# Side-chain replacements in a minibinder against a TusD homolog

The target was the sulfurtransferase TusD homolog from Aliivibrio fischeri: MSLVYGLVVNGPAYGSQASRKAFQFAEAVLAQGHSIKKVFFYQEGVLNASSLILPANDEVDITKQWQELALRHDIELETCVAAALRRGVIGEEEASQHQLKQHNLAVGFQQAGLGGLATALLKFDRVVQF

The starting design was a 70-residue minibinder: SPEHDRRVLNRILSLVEQIRQNIGDRDKATELILQIVAIIAKYPEIVRGSKEVKDAFMDVLMEYARKYKQ

A model of the two together, with the target as the first chain:
């Protein structure tokens, strides 16, 4: 029986284990034959989506891991637009709207709002928070 | 208008409280969530401007998920 999961990641890319635990959970769920439709990054979790993170050579590049997992399994990676803008994670559209010359939302992540999250969440079989 | 914006935001906060009071009734909580979604769709700029309302809605969404989506 295949279940549809949504994940909510509140923890940052580094400085806590939340994102790594979420990623490991995602791998386990997919290995069991389930699907993940969406990973929603909220609060400090939006920092996972910055293209300007430069991890040390002996550190896992968690942003790249999310990008590769999402590409392989057709997972939507979404950041809360308000949380992201407040924390300096800015998509191309938002940069244009705010007359900024720079944007740093990593490829494969999309800005999203809570209305869309709520609608999607009602349809998932499981929602797990990190 | 600031008065209109306040009424919209207060309506959402009232609906959030109703969700909490009815969290044990899945159908009622779902209906109330959908009412908030409709308000957000109608007034996205007003809602985008309020951290308080978004935080409150997110909190009750996560409470709903912990009860019904585990």
């Amino acid at each position: 029986m295949s279940l549809v999961y949504g994940l909510v990641v509140n923890g940052p890319a580094y400085g806590s284990q939340a994102s790594r635990k979420a990623f490991q959970f995602a791998e386990a769920v997919l290995a069991q034959g389930h699907s993940i439709k969406k990973v929603f990054f909220y609060q400090e979790g939006v920092l996972n989506a910055s293209s300007l993170i430069l991890p040390a050579n002996d550190e896992v590049d968690i942003t790249k891991q999310w990008q590769e997992l999402a590409l392989r399994h057709d997972i939507e990676l979404e950041t809360c637009v308000a949380a992201a803008l407040r924390r300096g994670v800015i998509g191309e559209e938002e940069a244009s709207q705010h007359q900024l010359k720079q944007h740093n939302l990593a490829v494969g992540f999309q800005q999203a709002g809570l209305g869309g999250l709520a609608t999607a969440l009602l349809k998932f079989d499981r929602v797990v928070q990190f | 208008s600031p008065e209109h914006d306040r009424r919209v935001l207060n309506r959402i906060l009232s609906l959030v409280e109703q969700i909490r009071q009815n969290i044990g009734d899945r159908d009622k909580a779902t209906e109330l969530i959908l009412q908030i979604v409709a308000i957000i769709a109608k007034y996205p700029e007003i809602v985008r401007g309020s951290k308080e309302v978004k935080d409150a809605f997110m909190d009750v969404l996560m409470e709903y998920a912990r009860k019904y989506k585990q």

All structures and outcomes described here were computed, and none came from an assay.

The site combined a hydrophobic helical surface on the target, including L114, A118, L121 and L122, with strand residues such as V8, Y42, V127 and Q129. The binder met it through its second and fourth helices and its C-terminal loop. Each round began from the best design so far, called the parent sequence.

## F to K at position 57, M to Q at 62, A to Q at 65

Binder F57 originally rested on target L114 and A118, M62 on V8 and Q129, and A65 on L121 and V127. The model predicted greatly impaired binding for these replacements, and the parent sequence stayed. No reliable pose emerged. Making three nonpolar contacts polar probably spoiled the fit, though their effects could not be separated.

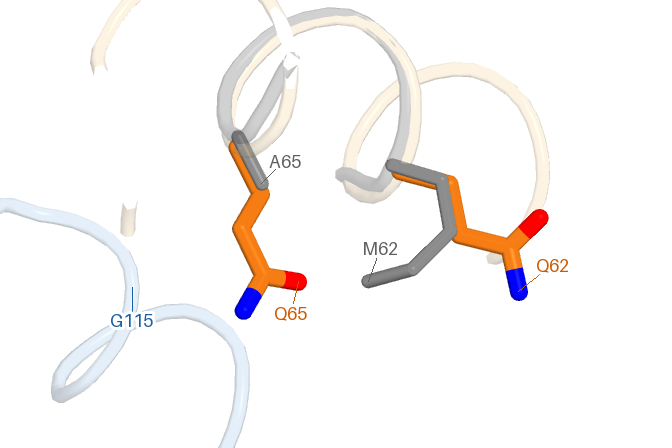
A to Q at position 65 and M to Q at 62 near target G115, with the old binder overlaid on the new pose (old side chains gray, new orange, target blue). These views use one predicted model apiece and draw its polar contacts as dashes; the description keeps to bonds found in a majority of the models.

## R to M at position 48

R48, in the binder's third helix, had no steady contact with the target. Here methionine raised predicted binding and was carried forward. M48 lay against target V81 and A82, a nonpolar patch that probably suited it better than charged arginine.

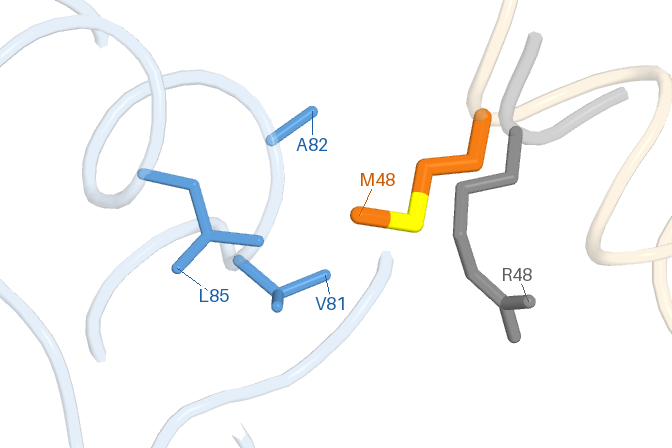
R to M at position 48, with target V81, A82 and L85.

## H to F at position 4

H4, in the binder's first helix, made no lasting target contact. With phenylalanine, modelled binding moved neither clearly up nor down, and the parent sequence was kept. F4 likewise found no partner, presumably lying too far from the interface.

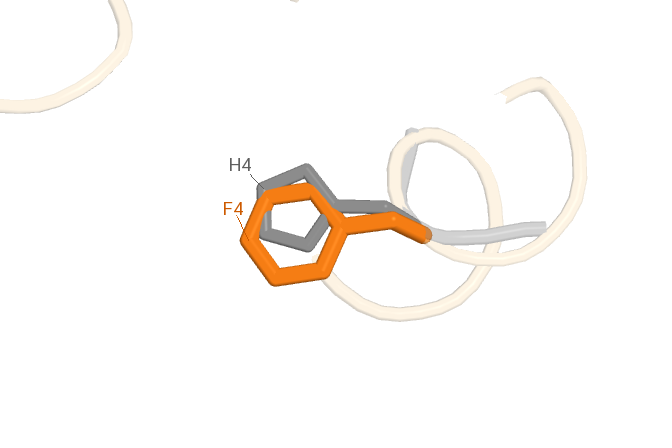
H to F at position 4, with no target residue near enough to draw.

## A to Y at position 65

Binder A65, in the fourth helix, touched target V127. The tyrosine variant fell far short of the parent sequence in predicted binding. Y65 contacted target L121, L122 and V127 and hydrogen-bonded to the A118 backbone, but binder T30 and I33 lost target L122. The large ring probably wedged the second helix away.

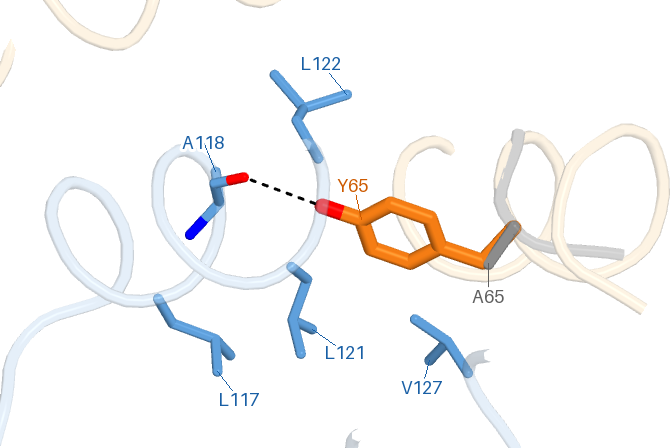
A to Y at position 65, with target L117, A118, L121, L122 and V127.

## R to E at position 11, K to E at 51, K to L at 69

Binder R11 had no steady partner, and K51 lay against target R86. Binder K69, in the terminal loop, touched target L122, R126 and V127 and hydrogen-bonded to the backbones of L122, F124 and V127. Computed affinity was neither appreciably raised nor lowered, so the parent sequence stayed.

E51 formed a salt bridge with target R86. L69 gained target L121 and kept the backbone pairing with V127, but gave up lysine's other hydrogen bonds. Gains and losses may have cancelled.

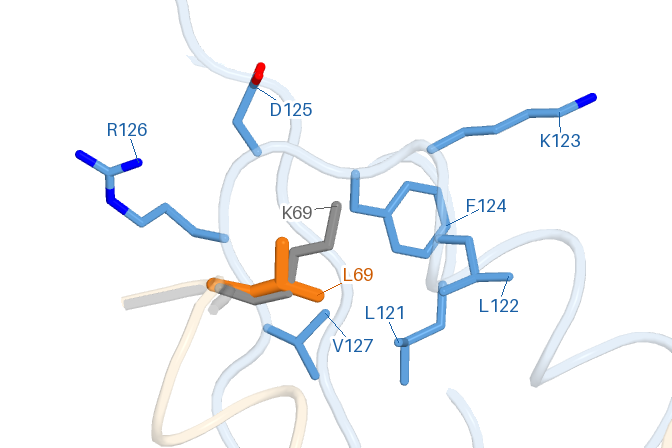
K to L at position 69, with target L121 through V127.

## K to V at position 54, F to W at 57, K to Y at 69

Binder K54 touched target A82 and L114, F57 covered L114 and A118, and K69 bonded to the target backbone. The prediction was severely impaired binding, and the set was dropped. V54 kept lysine's partners, W57 traded packing on target L114 for a hydrogen bond to its backbone, and Y69 met L121, F124 and V127. The binder's second helix lost target L122, suggesting displacement by the added aromatic bulk.

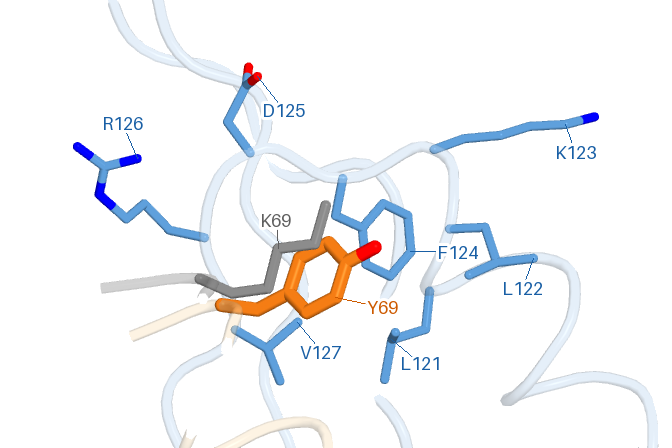
K to Y at position 69, with target L121 through V127.

## K to W at position 69

The side chain of binder K69 hydrogen-bonded to the backbones of target L122 and F124. Here tryptophan alone sharply lowered predicted binding and was discarded. The binder could not be placed with confidence, so contacts offered no explanation. Since leucine had been tolerated, bulk seemed a likelier cause than lost hydrogen bonds.

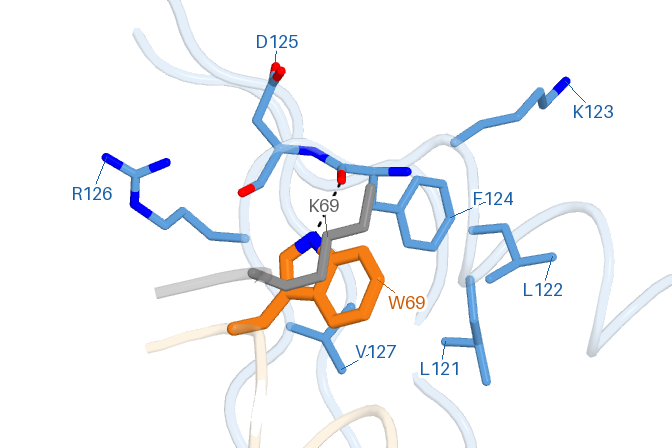
K to W at position 69, with target L121 through V127.

## K to E at position 51, Y to F at 64, K to L at 69

Binder K51 adjoined target R86, Y64 rested on L121 and L122, and K69 held the target backbone. After these replacements, modelled binding moved upward, and all three entered the parent sequence.

E51 again paired with target R86, F64 kept both leucines, and L69 touched L121, R126 and V127. The earlier neutral set differed only in having E11 and Y64. Removing a hydroxyl beside the leucines may therefore have helped, although retaining R11 could also have mattered.

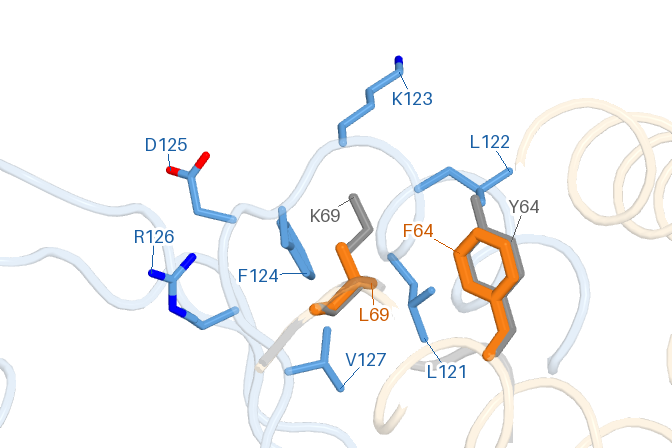
K to L at position 69 and Y to F at 64, with target L121 through V127.

## I to Y at position 33, K to I at 54, M to V at 58

Binder I33 touched target L122, K54 met A82 and L114, and M58 reached V8, Y42, L114 and L117. This set badly underperformed the parent sequence in the prediction. Y33 added target A118 and I54 lay on Y42 and L114, but V58 retained only Y42. Short valine may have left a cavity, though either accompanying replacement could have contributed.

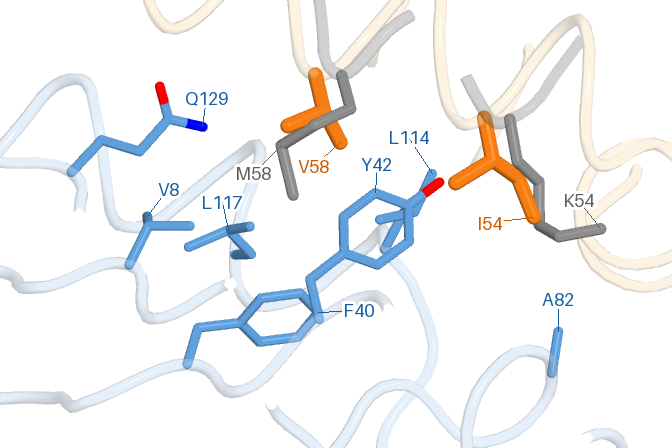
M to V at position 58 and K to I at 54, with target residues including V8, Y42, L114 and L117.

## K to Y at position 54

Binder K54, in the fourth helix, lay against target A82 and L114. Tyrosine lowered the expected affinity and was not kept. Y54 preserved both contacts, added target C80 and bonded through its backbone to Y42, while binder L69 lost target R126. The contacts did not clearly explain the decline.

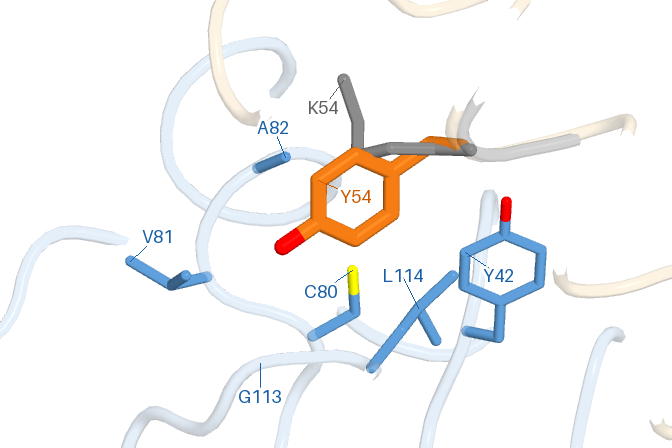
K to Y at position 54, with target residues including Y42, C80, A82 and L114.

## F to D at position 57, L to Y at 69, Q to E at 70

Binder F57 covered target L114 and A118, L69 touched L121, R126 and V127, and the Q70 backbone bonded to R126. The model indicated greatly impaired binding, so the parent sequence stood. The pose shifted, D57 had no steady partner, and E70 only grazed the target, although Y69 remained in contact. Putting a charge against a hydrophobic surface plausibly hurt, as might the ring at position 69.

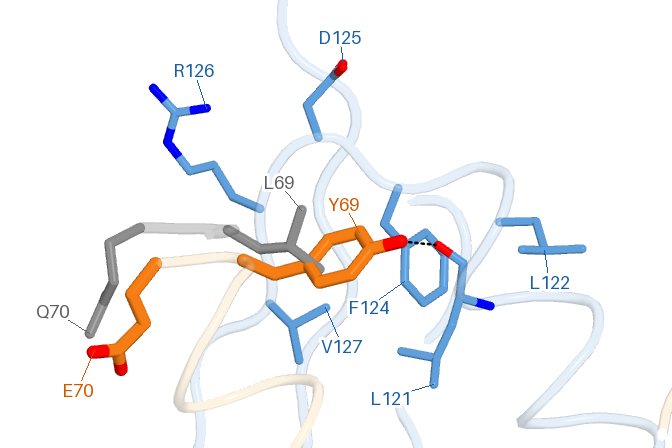
L to Y at position 69 and Q to E at 70, with target residues including L121, F124, R126 and V127.

## H to F at position 4, K to Q at 54, M to H at 58

Binder H4 lay outside the interface, K54 touched target A82 and L114, and M58 reached V8, Y42, L114 and L117. Here the replacements slightly raised predicted binding, and all were carried forward.

Q54 kept target L114, while H58 lay on Y42 and L114 and hydrogen-bonded to N10. Elsewhere, binder E51 gained a salt bridge to target R87, and D55 and R66 gained hydrogen bonds to Y42 and Q129, respectively. These polar contacts may have outweighed the lost packing. F4, earlier neutral alone, probably contributed little.

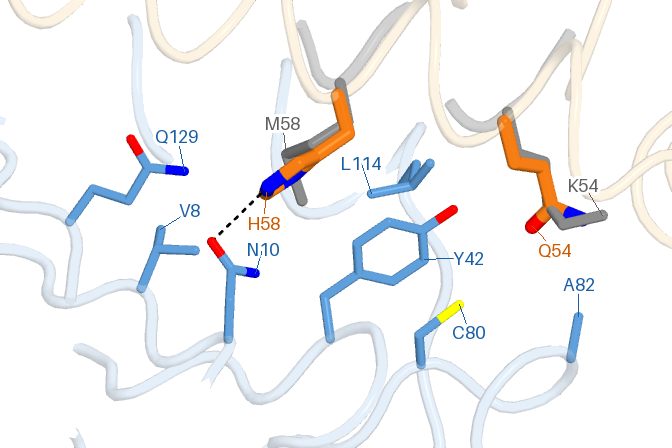
M to H at position 58 and K to Q at 54, with target residues including N10, Y42 and L114.

## L to T at position 61

Binder L61, in the fourth helix, rested on target A118. With threonine, computed binding hardly moved, and the parent sequence was retained. T61 touched target A118 and L121, so the smaller side chain apparently supplied enough packing.

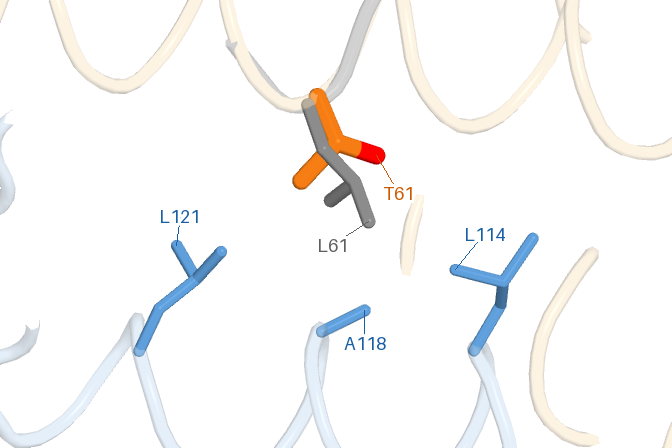
L to T at position 61, with target L114, A118 and L121.

## D to E at position 55, M to N at 62, A to M at 65

Binder D55 hydrogen-bonded to target Y42 and Q43, M62 touched V8 and Q129, and A65 met V127. The variant was predicted to bind far less well than the parent sequence. E55 held no steady contact, N62 bonded to target Q129 but lost V8, and M65 touched L121 and V127. Lost aspartate bonds and crowding at position 65 were both plausible causes.

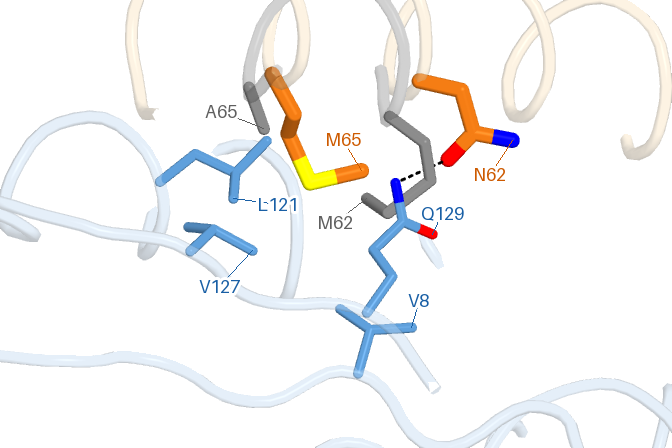
A to M at position 65 and M to N at 62, with target V8, L121, V127 and Q129.

## L to K at position 69

Binder L69 lay against target L121, R126 and V127. Restoring lysine left the expected affinity about level, so leucine stayed. K69 recovered its hydrogen bonds to the backbones of target L122 and F124. Both residues preserved the backbone pairing with V127, and either apparently fitted the space.

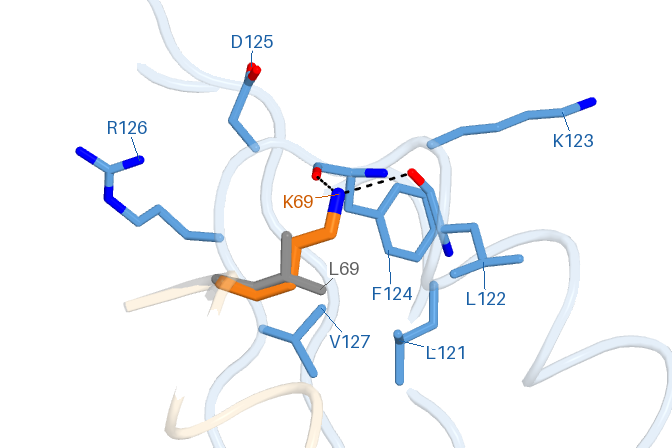
L to K at position 69, with target L121 through V127.

## The resulting design and the target's preferences

The best design overall was: SPEFDRRVLNRILSLVEQIRQNIGDRDKATELILQIVAIIAKYPEIVMGSEEVQDAFHDVLMEFARKYLQ

It carried F4, M48, E51, Q54, H58, F64 and L69. Its predicted binding was far better than that of the starting design, and its interface was modelled with confidence.

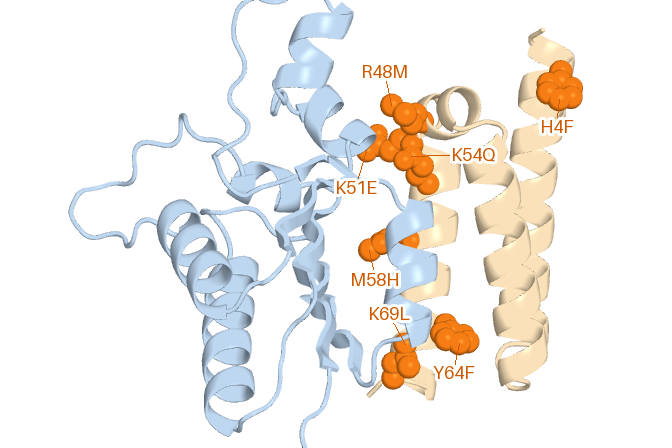
The final complex, with the target pale blue, the binder pale orange and side chains that differ from the start as orange spheres.

The predictions favored nonpolar cover for the target's helices: binder F57 on L114 and A118, F64 and the second helix on L122, and M48 on V81 and A82. Methionine at 48 was the only replacement to improve the prediction alone. Around this core, the favored design placed binder E51 by target R86 and R87, D55 by Y42 and Q43, H58 by N10, and R66 by Q129, although none of these pairings was tested singly.

The predictions also favored small alanine at binder position 65 and flexible glutamine or lysine at 54, and accepted leucine or threonine at 61 and leucine or lysine at 69. They disfavored large aromatic residues at 54, 65 and 69, even where these added contacts. On the weaker evidence of combined replacements, they also argued against a charge at 57, valine at 58, a longer acid at 55 and a polar amide at 62.